Substitutions in a nanobody against enoyl-CoA hydratase

The target is enoyl-CoA hydratase: MTLIRVTHITQQSITYWRPLINLKTPTISMIQGVAAGGGCEIATATDIRIATPTTRMGIPVARLGITIGHREMTSLINLIGKGNALYILLSGRLVDGETALSMGLVTQVVPELDLEHITYQLAAEISQLAPLSHAINKEILNNVIESPSLSGLSQLQKELPLKQFDTKDYKEGYNAFLEKRKPDFIGE

The starting nanobody, numbered sequentially along its chain: QVQLVESGGGLVQPGGSLRLSCVASGFIPKDYDINWFRQAPGKEREFVAGVNWDNGLTYYADSVKGRFTVSRDDAKNTVYLQMNSLKPEDTGVYYCKRDRRNTPDSLWGQGTQVTVSS

All structures and outcomes here are model predictions, and none has been checked by experiment.

1. Q: The binder's L57 (CDR2) lies against target A124, E125 and Q128, and its Y59 (CDR2) against target H117, Y120 and Q121. Its R101 (CDR3) touches target Q121 and forms a salt bridge with E125. What follows from L to R at position 57, Y to K at 59 and R to K at 101? A: Computed binding goes down sharply, and the variant cannot be placed reliably. Trading two packing side chains for flexible, charged ones may be costly, but the three effects cannot be separated.

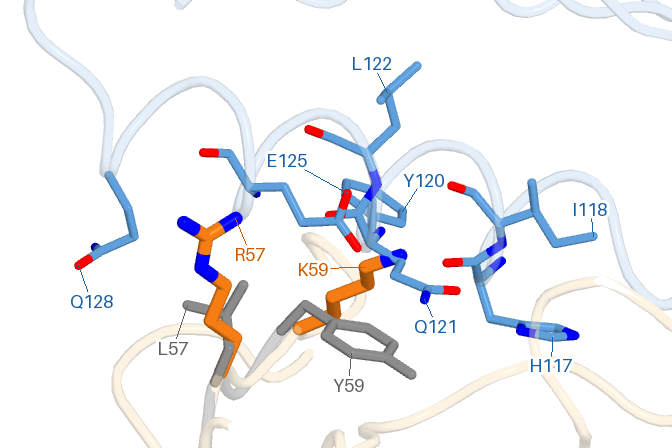
Positions 57 (L to R) and 59 (Y to K) overlaid on the earlier pose near H117, Y120, Q121, E125 and Q128, with old side chains gray, new ones orange and target residues blue. Dashes in these pictures mark polar contacts in a single prediction; the text counts only contacts that most of the models share.

2. Q: The binder's D99 (CDR3) rests on target H117, close to the like charge of target D114. What does D to Y at position 99 do? A: It is predicted to diminish binding greatly, leaving no dependable pose. Removing a repulsion is not enough, perhaps because the ring fits poorly among its present neighbors.

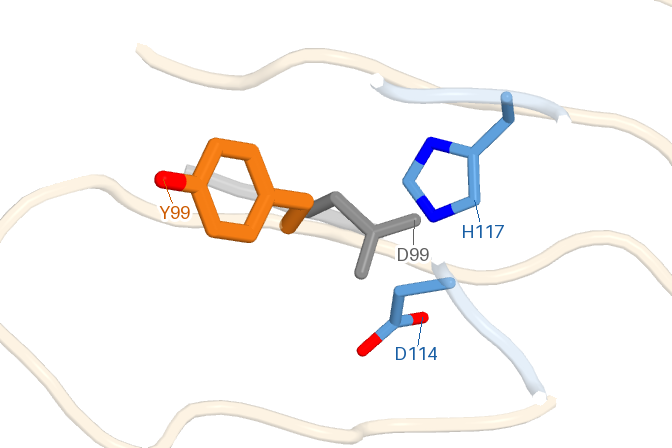
D to Y at 99, overlaid on the earlier pose near target D114 and H117.

3. Q: The binder's P104 (CDR3) has no lasting contact with the target. How does P to T at position 104 fare? A: It outperforms the starting design in silico and becomes the running best. T104 makes no lasting contact either, so contacts do not explain the gain. Releasing proline's backbone constraint may let the loop settle differently.

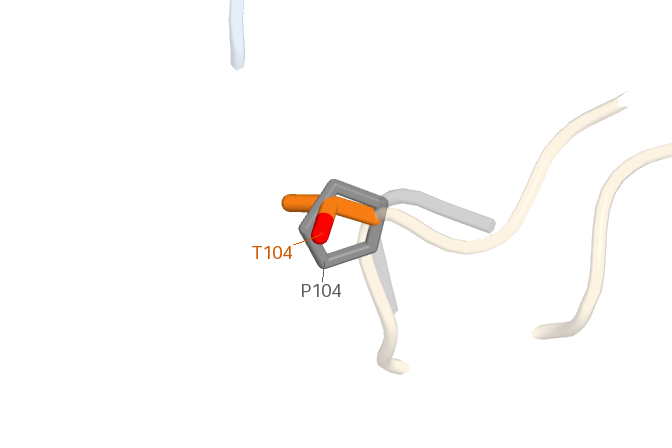
P to T at 104, with no target residue near enough to draw.

4. Q: In the running best, binder Y59 sits against target Y120, Q121 and A124. What happens with Y to F at position 59? A: The substitution is computed to be highly unfavorable, and the pose becomes uncertain. Only the hydroxyl is removed, which suggests that it matters, although the contacts at this stage do not show why.

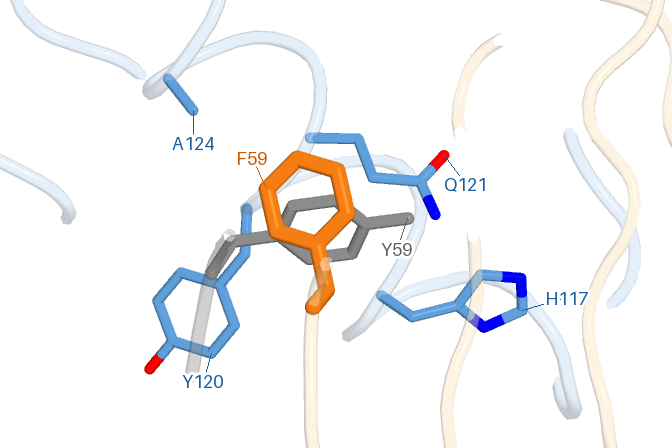
Y to F at 59, with target H117, Y120, Q121 and A124.

5. Q: Binder D99 still lies on target H117, near D114. What does D to Y at position 99 do with T104 present? A: The variant is predicted to bind far more weakly, with no trustworthy pose. T104 apparently does not help accommodate the ring.

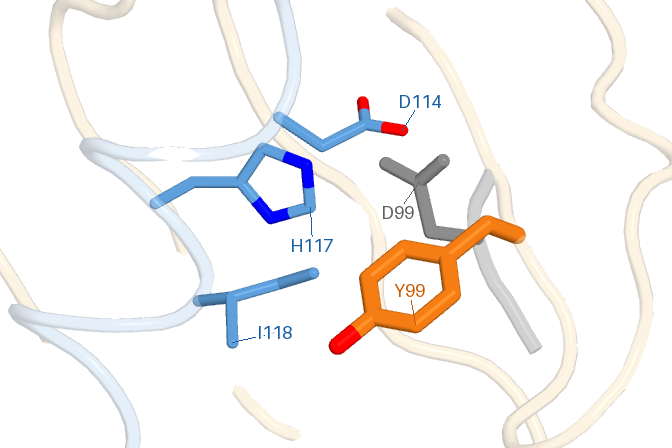
D to Y at 99, overlaid on the earlier pose near target D114, H117 and I118.

6. Q: The binder's N52 (CDR2) only grazes target Q121 and E125. What comes of N to I at position 52? A: It is predicted to boost binding, and I52 joins T104 in the running best. The isoleucine packs against both residues, and binder Y59 gains a hydrogen bond to Q121. A branched hydrocarbon probably suits the nonpolar stems of these polar side chains.

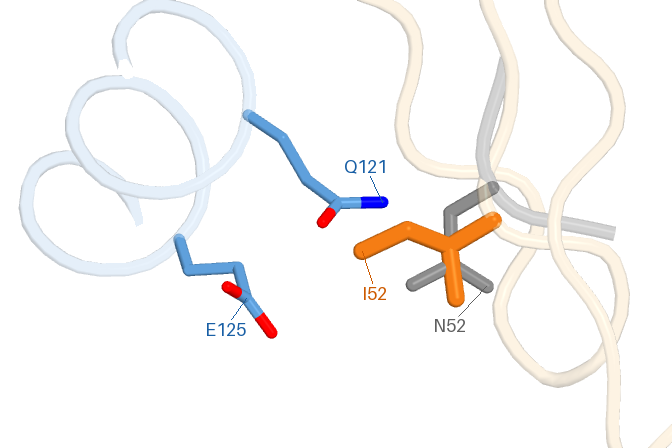
N to I at 52, with target Q121 and E125.

7. Q: Binder Y59 now hydrogen-bonds to target Q121 while contacting Y120 and A124. What is the effect of Y to S at position 59? A: This variant underperforms badly in silico and has no settled placement. Serine keeps a hydroxyl but probably lacks the reach and packing surface of the ring.

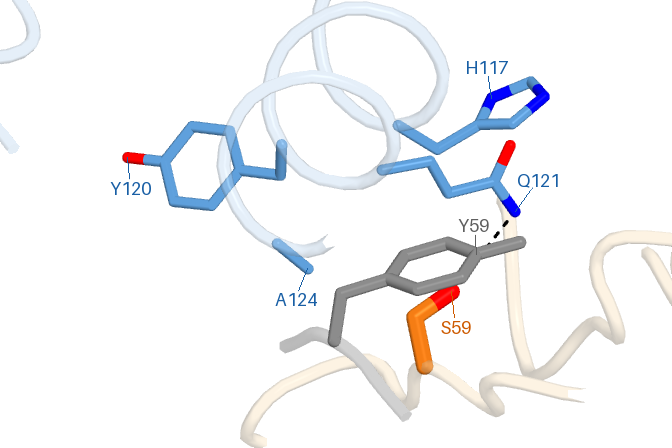
Y to S at 59, with target H117, Y120, Q121 and A124.

8. Q: Binder L57 covers target A124, E125 and Q128, Y59 covers target Y120, Q121 and A124, and N102 (CDR3) has no stable contact. What about L to H at position 57, Y to L at 59 and N to S at 102? A: Computed binding drops steeply, and no reliable pose emerges. Losing Y59 could be enough, so little is learned about the other two substitutions.

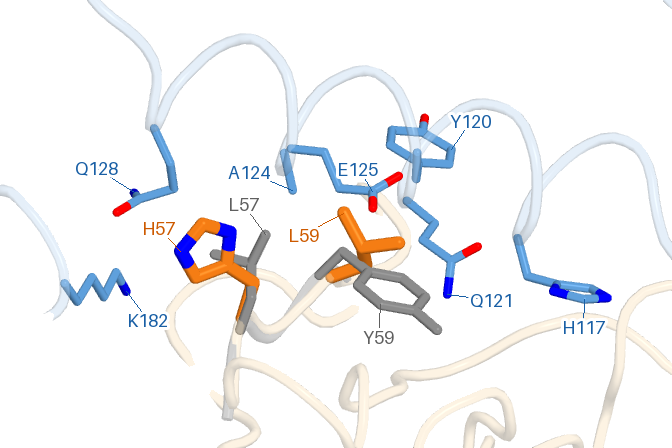
L to H at 57 and Y to L at 59, overlaid on the earlier pose near target Y120, Q121, A124, E125 and Q128.

9. Q: Binder D99 remains beside target H117 and D114. How does D to Y at position 99 fare with both I52 and T104 present? A: It is computed to be strongly unfavorable, and the pose is again in doubt. Whatever hinders the tyrosine, the extra CDR2 packing does not seem to offset it.

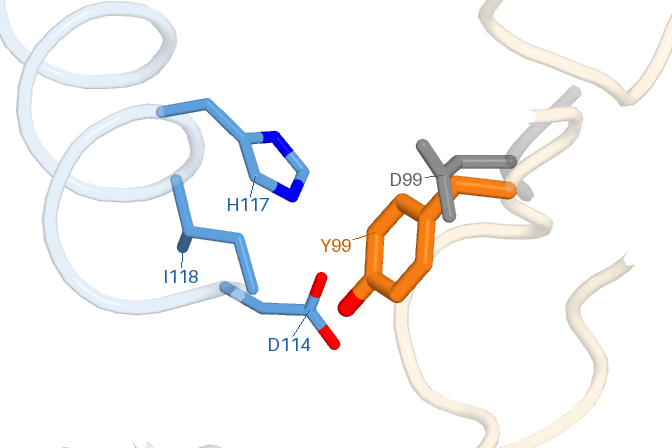
D to Y at 99, with target D114, H117 and I118.

10. Q: The binder's K97 (CDR3) forms a salt bridge with target D114, D99 touches target H117, and Y59 contacts target Y120, Q121 and A124. What results from Y to H at position 59, K to E at 97 and D to T at 99? A: Predicted binding is much weaker, with no convincing pose. E97 could repel D114, but the loss of Y59 is an equally plausible cause.

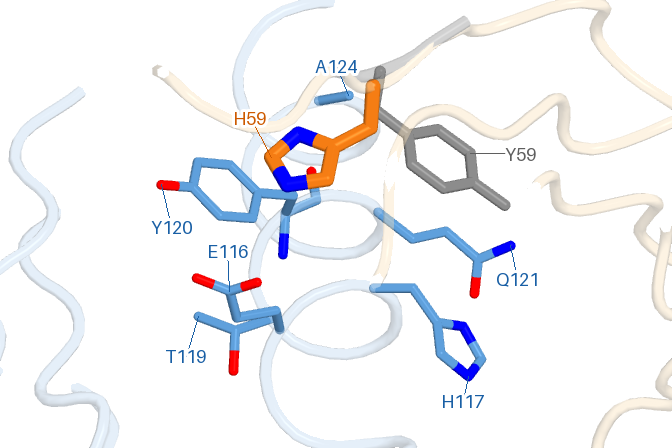
Y to H at 59, overlaid on the earlier pose near target H117, Y120, Q121 and A124.

11. Q: The binder's D33 (CDR1) and Y59 both hydrogen-bond to target Q121, while R101 touches it and pairs with target E125. What follows from D to G at position 33, Y to E at 59 and R to Y at 101? A: The set is predicted to diminish binding severely, and its placement is unresolved. Three partners of Q121 change at once and the charge pairing with E125 is removed, so no single cause can be named.

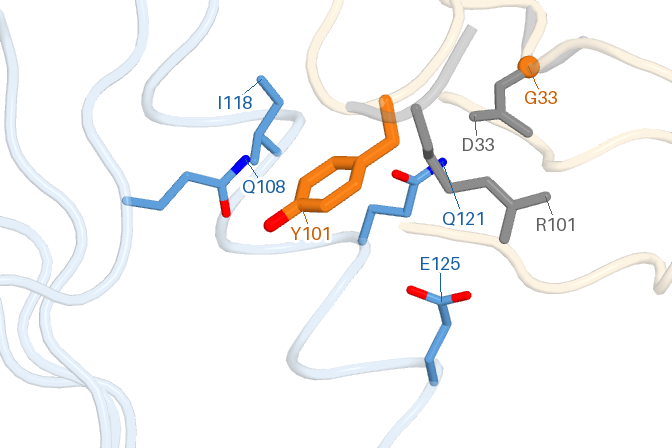
R to Y at 101 and D to G at 33, overlaid on the earlier pose near target I118, Q121 and E125.

12. Q: With binder Y59 resting on target Y120, Q121 and A124, what does Y to G at position 59 do? A: Computed binding falls a long way, and the pose cannot be trusted. Glycine offers neither ring nor hydroxyl and probably leaves a gap against the target helix.

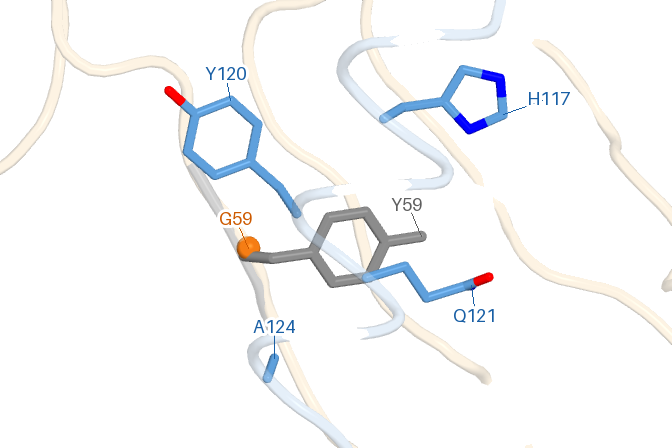
Y to G at 59, overlaid on the earlier pose near target H117, Y120, Q121 and A124.

13. Q: Binder D33 and Y59 hydrogen-bond to target Q121, and N55 (CDR2) brushes target K182 in a loop. What happens with D to T at position 33, N to H at 55 and Y to G at 59? A: The combination underperforms by a wide margin in silico, without a dependable pose. G59 alone also gives a large predicted loss, so T33 and H55 cannot be judged here.

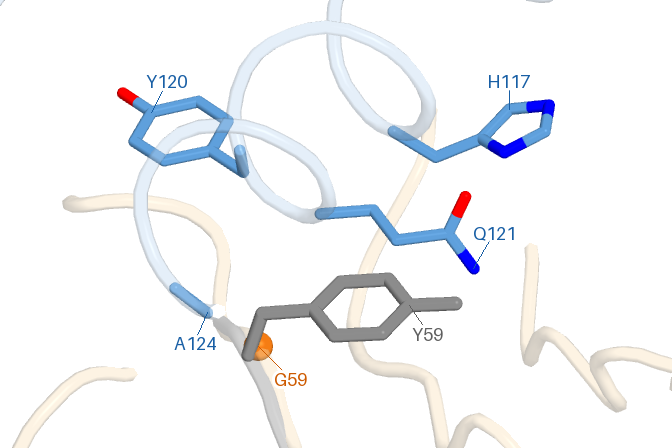
Y to G at 59, overlaid on the earlier pose beside target H117, Y120, Q121 and A124.

14. Q: Binder I52 lies against target Q121 and E125, whereas I28 (CDR1) and T104 make no lasting contact. What comes of I to L at position 28, I to D at 52 and T to P at 104? A: Together they are computed to be very unfavorable. L28 stays out of contact, P104 now touches target D114 and I118, and D52 hydrogen-bonds to Q121 but sits near the like charge of E125. Repulsion and the reversal of two earlier gains may outweigh the new contacts.

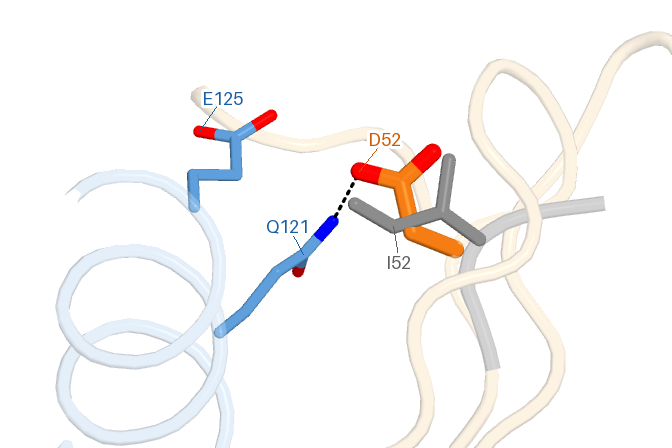
I to D at 52, with target Q121 and E125.

15. Q: Binder D33 hydrogen-bonds to target Q121, K97 pairs with target D114, and D99 sits on target H117 near D114. What results from D to T at position 33, K to N at 97 and D to Y at 99? A: This variant is predicted to bind more tightly and becomes the running best. Y99 packs against D114, H117 and I118. T33 only skims Q121, N97 has no lasting contact, and Y59 loses its hydrogen bond to Q121. Since Y99 alone is unfavorable in this same background in step 9, the gain appears to depend on the combination. The shorter N97 may make room for the ring, but no variant isolates this.

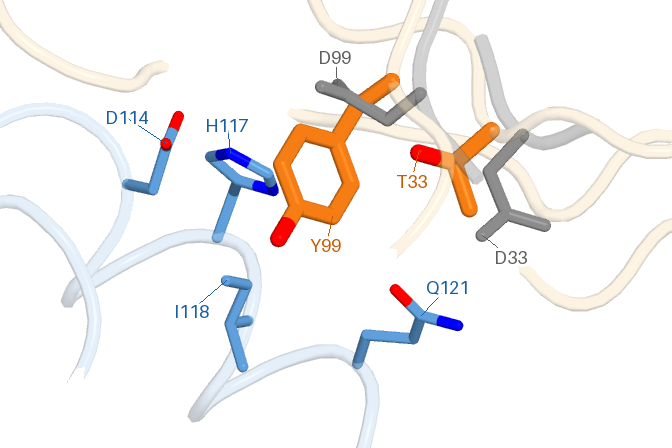
D to Y at 99 and D to T at 33, with target D114, H117, I118 and Q121.

The best design overall comes from step 15 and carries T33, I52, N97, Y99 and T104. It far outperforms the start in silico, though confidence in its predicted interface is only moderate.

Its sequence is: QVQLVESGGGLVQPGGSLRLSCVASGFIPKDYTINWFRQAPGKEREFVAGVIWDNGLTYYADSVKGRFTVSRDDAKNTVYLQMNSLKPEDTGVYYCNRYRRNTTDSLWGQGTQVTVSS

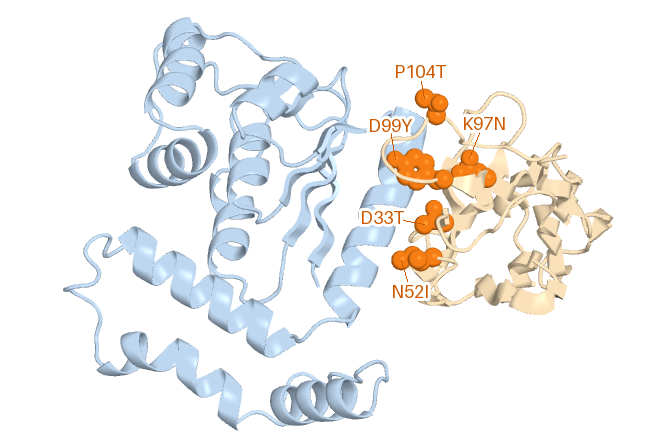
The whole final complex, with the target pale blue, the binder pale orange and side chains that differ from the start as orange spheres.

The predictions favor a binder that covers the target's helical surface from L113 to Q128 with aromatic and aliphatic side chains. In CDR2, they favor tyrosine at 59 against target Y120 and Q121, and isoleucine at 52 against Q121 and E125. Binder L57 covers A124, E125 and Q128, though it is never changed alone. In CDR3, tyrosine at 99 suits target D114, H117 and I118 when accompanied by T33 and N97, and threonine is preferred to proline at 104.

The rest of the predicted interface is never varied. Binder F37, F47 and W108, all in the framework, together cover target L113, E116, H117 and Y120. Binder N35 hydrogen-bonds to H117, and D62 to Y120.

The predictions argue against replacing Y59, even with phenylalanine, and against introducing Y99 alone. More tentatively, they discourage acidic side chains beside target D114 or E125. Fitted packing appears to count for more here than keeping every hydrogen bond and salt bridge.